# Side-chain replacements in a nanobody against a DUF2007 domain-containing protein

The target is a DUF2007 domain-containing protein from Bacteroidota.

Target sequence: MKFELLYSFDNYVSAHIALGRLQHEGIDCYLVDEHSATITPYLSNALGGIKLMVDQTRVEEAIALLAETAGE

Starting nanobody, numbered sequentially along the chain: EVQLVESGGGLVQPGGSLRLSCAASGRISNFAVEAWYRQAPGKGRELVAGIDIFGNTLYADSVKGRFTISRDNAKNTLYLQMNSLRPEDTAVYYCAASTRGYSGGGGYNEDYLDYWGQGTLVTVSS

Backbone model:
Amino acid sequence: MKFELLYSFDNYVSAHIALGRLQHEGIDCYLVDEHSATITPYLSNALGGIKLMVDQTRVEEAIALLAETAGE
Amino acid sequence: EVQLVESGGGLVQPGGSLRLSCAASGRISNFAVEAWYRQAPGKGRELVAGIDIFGNTLYADSVKGRFTISRDNAKNTLYLQMNSLRPEDTAVYYCAASTRGYSGGGGYNEDYLDYWGQGTLVTVSS
């Protein structure tokens, strides 16, 4: 199972809200703190933050889910 | 594959309005961040406006109060409402998007935007 970065957050609360929402719907995902080991080049040096990693096959579904709840 | 197609460009008089649309098609139609860029003749591309999946927006200072970025999730369409247009707004306008987002505005850097449209020309002239 391969994971992709969906969003890099600048705060713990927002990151865990998004994580919890996706996990509640059964989407495999996890958080990586900026102090974790380097994961991939497109996640490398650009930005620190709390990174929400999502099952690559579920990324579009996860985006739609988060957009639905955030805009309300 | 993913395709972004801009529309709504054209010739308009100073003070006029246009609404640009960007439709996404292909395997991916939901994005974590979306943005409008523009490029005037002889200049580099510049960010005009951005929006993320949480509804946060960002505008270039030169367009604040005149332009509004929005997204219609039901139609998977990004919009740029451009009001009070000026000759200096003349440019090719591009929509761009990524499935990856970053807090704090850095995520709208063109190096992080994976998908780009071919552009639509907006000319503001008497």

All structures and binding outcomes here are computed predictions, untested by experiment.

## Round 1: I to V at position 53

The variant's predicted affinity is higher than that of the starting design. In CDR2, I53 rests against the target's helical residues L66 and A67. V53 keeps both and adds I63, while binder F54 loses contact with target A70. The shorter hydrophobic side chain may fit more snugly against the helix. This variant becomes the working design.

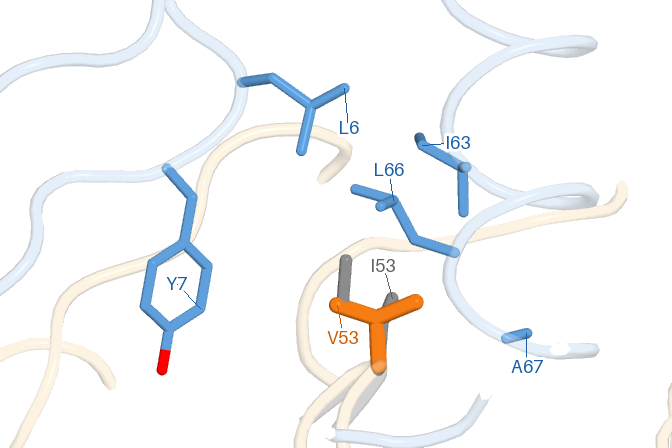
I to V at position 53, with the old side chain gray, the new one orange, and target L6, Y7, I63, L66 and A67 blue. Dashes in these pictures mark polar contacts in a single prediction; only those that persist from model to model count as bonds in the text.

## Round 2: S to T at position 29 and G to E at position 106

Together, these replacements help predicted binding. In CDR1, T29 keeps a backbone hydrogen bond to target E60 but lacks serine's side-chain bond. In CDR3, neither G106 nor E106 engages the target consistently. The contacts do not explain the gain, and neither replacement can be credited alone. Both are carried forward.

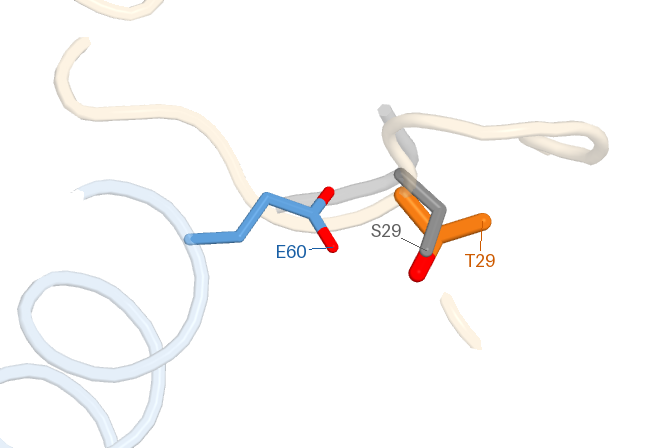
S to T at position 29, beside target E60.

## Round 3: G to K at position 101

With lysine here, binding is expected to weaken, so G101 stays. Both residues make backbone hydrogen bonds with target L6 and S8, and lysine adds contacts with Y7. However, binder Y102 loses its packing against target S8, and binder S103 loses its hydrogen bonds to it. Accommodating a side chain probably disturbs how CDR3 lies along this strand.

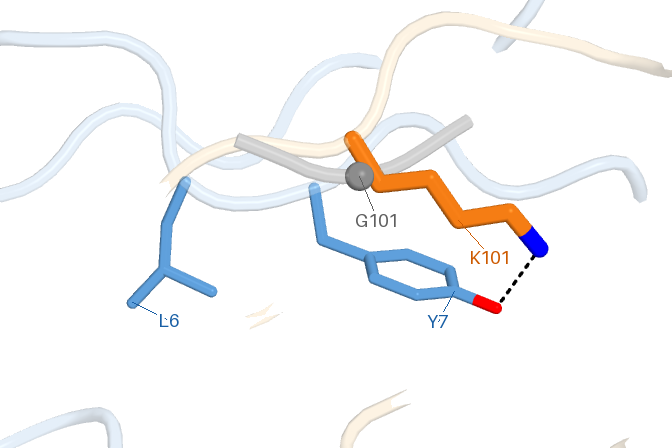
G to K at position 101, with target L6 and Y7.

## Round 4: S to F at position 103

Predicted affinity is about that of the working design, which keeps S103. The serine side chain hydrogen-bonds to the target backbone at S8 and D10. Phenylalanine instead lies against F9 and D10, while its backbone keeps a bond to S8 and adds one to target N45. Gains and losses appear to cancel.

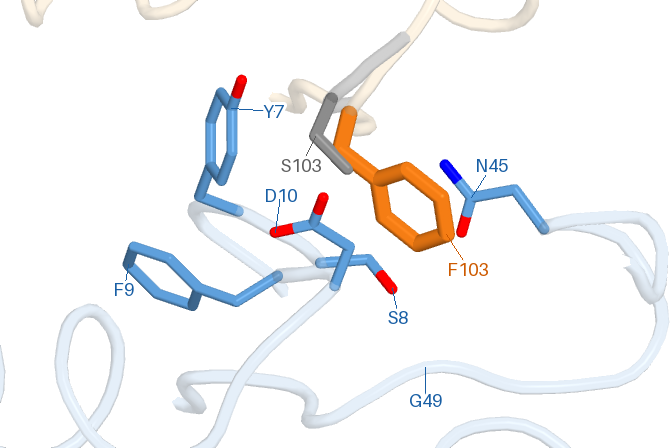
S to F at position 103, with target Y7, S8, F9, D10 and N45.

## Round 5: T to R at position 99

This replacement is binding-neutral in the model and is not kept. Binder T99 touches target I63, whereas arginine reaches V59, apparently exchanging one helix contact for another of similar value.

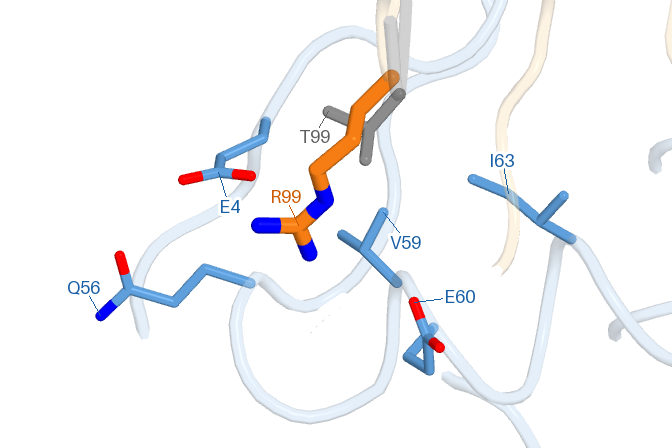
T to R at position 99, near target V59, E60 and I63.

## Round 6: F to I at position 54

With isoleucine in place, predicted binding is reduced, and F54 stays. Its ring spans the target's strand residues Y7 and F9 and helical residues A18 and L66. Isoleucine reaches only the first pair, suggesting that this site needs breadth as well as hydrophobicity.

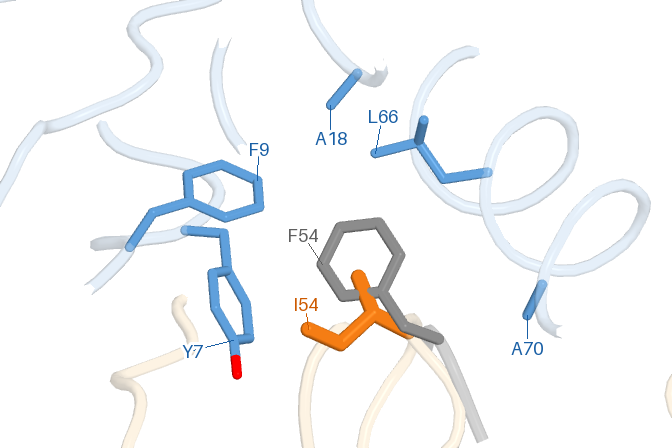
F to I at position 54, among target Y7, F9, A18, L66 and A70.

## Round 7: A to G at position 32

Computed affinity is far lower than that of the working design, so A32 remains. Alanine only grazes target L6, Y7 and I63, and glycine still grazes the last two. So small a difference hardly explains the drop. Glycine may loosen CDR1 or leave a gap where the methyl group sits.

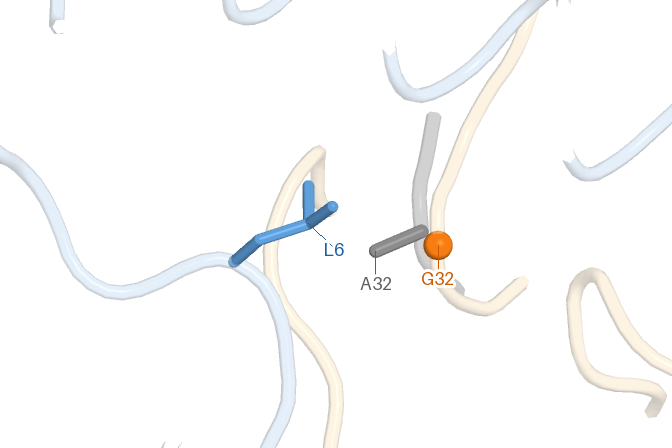
A to G at position 32, beside target L6.

## Round 8: F to N at position 31

This replacement severely hinders modelled binding and is dropped. Either residue merely brushes target I63, but two contacts disappear elsewhere: binder T29 with target E60, and binder T99 with target I63. The aromatic ring plausibly supports the shape of the binding loops.

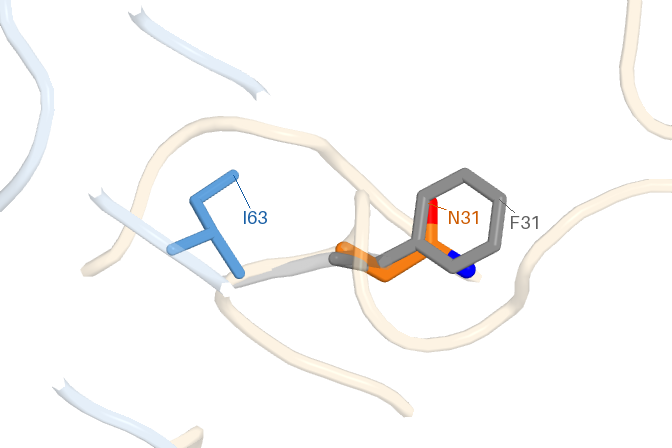
F to N at position 31, beside target I63.

## Round 9: N to L at position 30

With leucine here, binding is predicted to hold roughly steady. Binder N30 contacts target I63 and A64, and its backbone hydrogen-bonds to E60. Leucine retains only the A64 contact, so the others seem dispensable. The working design keeps N30.

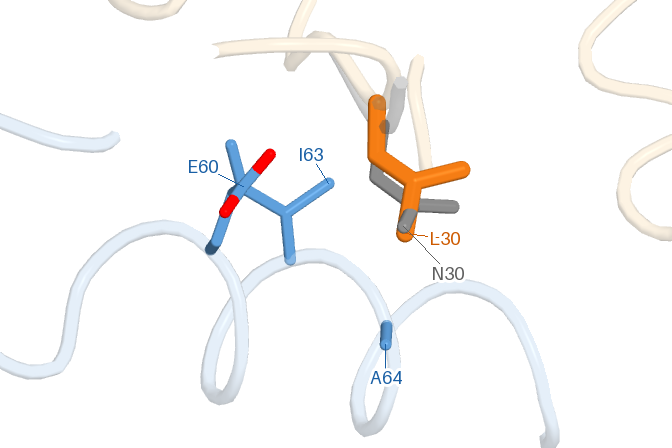
N to L at position 30, with target E60, I63 and A64.

## Round 10: F to S at position 54

Predicted affinity falls far below that of the working design, and F54 is retained. The variant cannot be placed reliably on the target, so its contacts are unknown. Small, polar serine presumably cannot fill the space among target Y7, F9, A18 and L66, consistent with the milder loss for isoleucine.

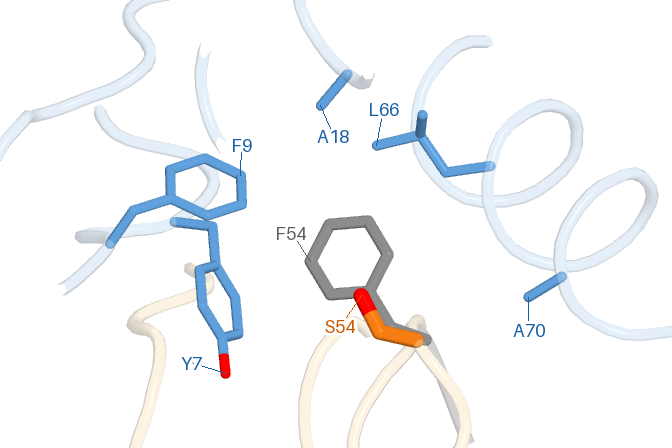
F to S at position 54, laid onto the working design's pose, with target Y7, F9, A18, L66 and A70.

## Round 11: R to H at position 27

Histidine makes little difference to computed binding, and R27 stays. Both CDR1 residues have only marginal contact with target E60, suggesting that arginine forms no important salt bridge there.

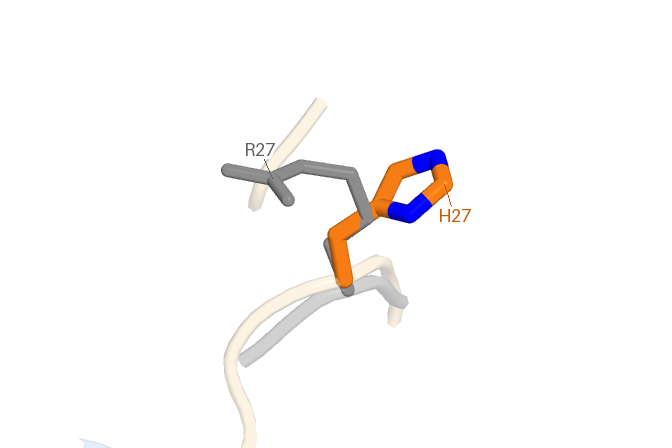
R to H at position 27, with no target residue close enough to draw.

## Round 12: Y to N at position 112

With asparagine here, predicted binding is enhanced, and N112 joins the working design. Binder Y112 touches target A46 and L47 in the starting design but by now has no persistent contact, and neither does N112. Direct contacts therefore do not explain the gain. Removing the bulky ring may let CDR3 settle differently.

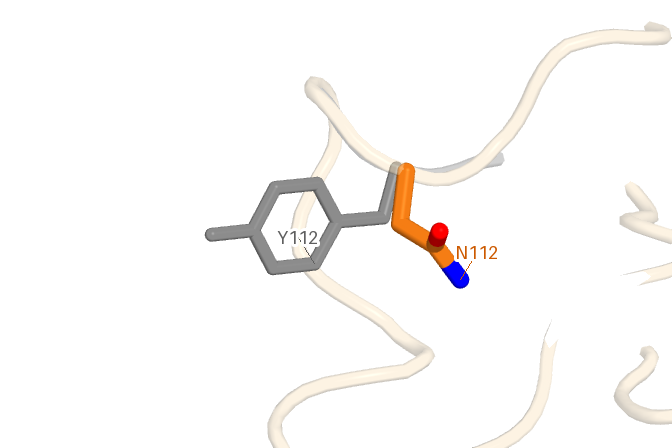
Y to N at position 112, with no target residue near enough to show.

## Round 13: I to K at position 28 and V to Y at position 53

The variant's modelled affinity is far lower, and neither replacement is kept. In the working design, I28 skims target E60, while V53 nestles among target Y7, I63, L66 and A67. The variant yields no dependable binding arrangement. Tyrosine may crowd the site, or lysine may unsettle CDR1, but their effects cannot be separated.

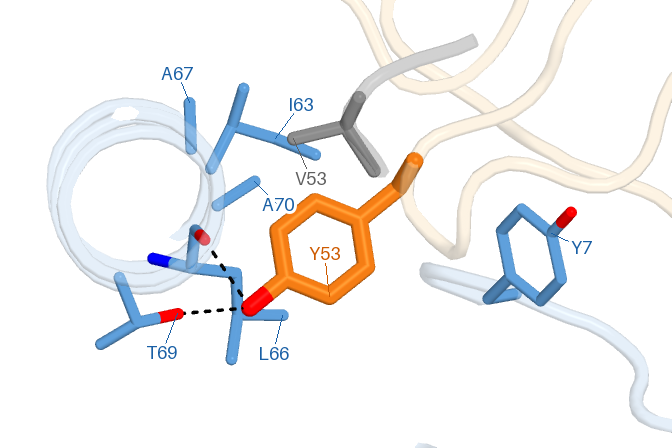
V to Y at position 53, among target Y7, I63, L66 and A67.

## Round 14: N to L at position 30, with N112 present

Leucine is again neutral for predicted binding, and N30 stays. Asparagine now bonds to target E60 through both side chain and backbone, besides touching I63 and A64. Leucine keeps only A64, reinforcing the inference that these hydrogen bonds contribute little overall.

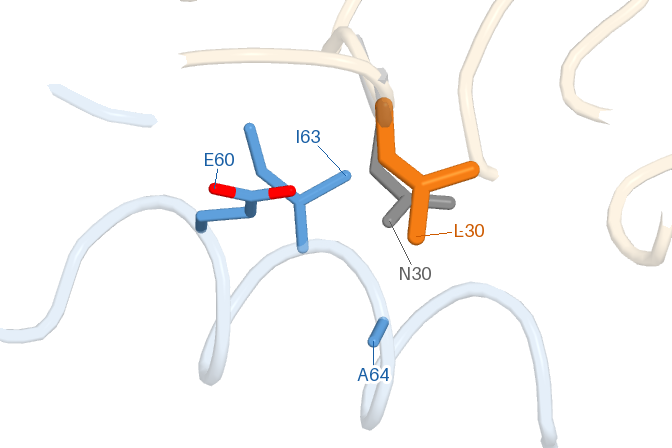
N to L at position 30, alongside target E60, I63 and A64.

## Round 15: E to S at position 106

With serine here, binding is expected to be largely maintained. Binder E106 now hydrogen-bonds to target S44 and the backbone of N45 and A46, whereas serine makes no lasting contact. Those bonds may only just repay the cost of removing water from glutamate. E106 stays.

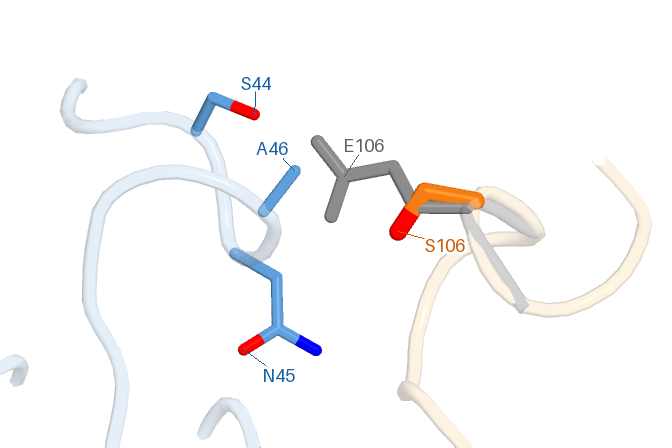
E to S at position 106, with target S44, N45 and A46.

## Round 16: T to W at position 99

Predicted affinity is far below that of the working design, so T99 remains. Tryptophan touches target V59 and E60 as well as threonine's partner, I63. Meanwhile, binder I28 gains contact with target E60, but binder V53 loses target I63. Unlike flexible arginine, the rigid ring may wedge the nanobody out of position despite adding contacts.

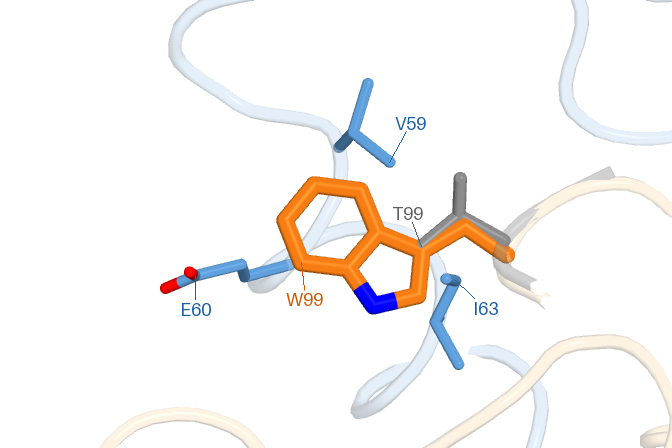
T to W at position 99, with target V59, E60 and I63.

## Round 17: R to K at position 27

This replacement is essentially neutral for modelled binding and is not adopted. Like arginine and histidine, lysine scarcely reaches target E60, which fits a tolerant position at the rim of the interface.

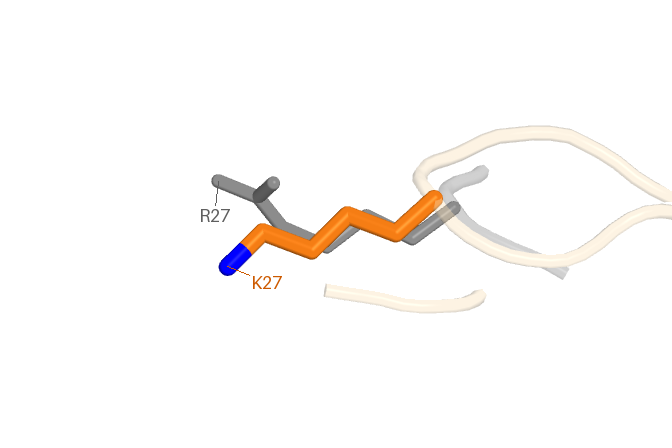
R to K at position 27, with no target residue close enough to appear.

## Round 18: E to L at position 106

With leucine in place, predicted binding is about unchanged, and E106 is kept. Its hydrogen bonds to target S44, N45 and A46 give way to a glancing contact with A46. As with serine, losing them appears to cost little.

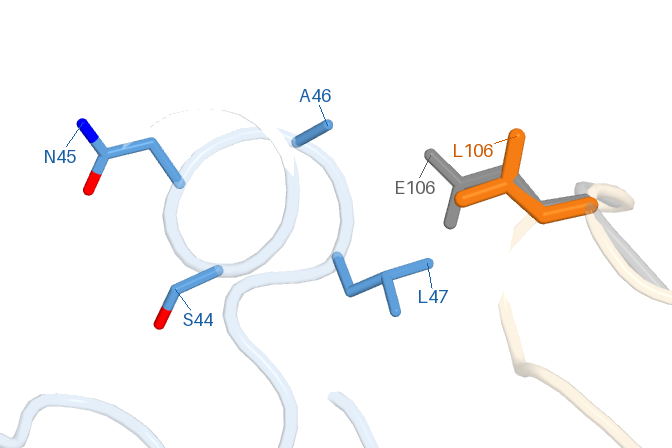
E to L at position 106, with target S44, N45, A46 and L47.

## The best design

The working design from round 12 is the best of the series, with far better predicted binding than the start and a confidently modelled interface. It carries T29, V53, E106 and N112.

Final sequence: EVQLVESGGGLVQPGGSLRLSCAASGRITNFAVEAWYRQAPGKGRELVAGIDVFGNTLYADSVKGRFTISRDNAKNTLYLQMNSLRPEDTAVYYCAASTRGYSGGEGYNEDNLDYWGQGTLVTVSS

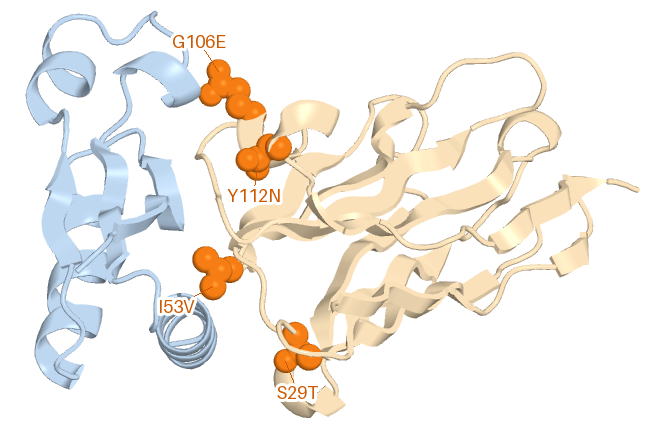
The final complex, with the target pale blue, the nanobody pale orange, and side chains that differ from the start as orange spheres.

## What this target wants from a binder

The predictions favor well-fitted hydrophobic side chains in CDR2: compact valine at 53 against target Y7, I63, L66 and A67, and broad phenylalanine at 54 against target Y7, F9 and L66. Binder D52, never varied, hydrogen-bonds to target Y7.

In CDR3, they favor backbone pairing with target L6 and S8, with glycine at 101 and either serine or phenylalanine at 103. Threonine or arginine suits position 99, and asparagine is preferred to tyrosine at 112. In CDR1, F31 and A32 are worth preserving despite their scant target contact. Binder positions 27, 30 and 106 tolerate the alternatives tried.

The replacements predicted to hurt are smaller side chains at 54, lysine at 101, tryptophan at 99, asparagine at 31, glycine at 32, and the combination of lysine at 28 with tyrosine at 53.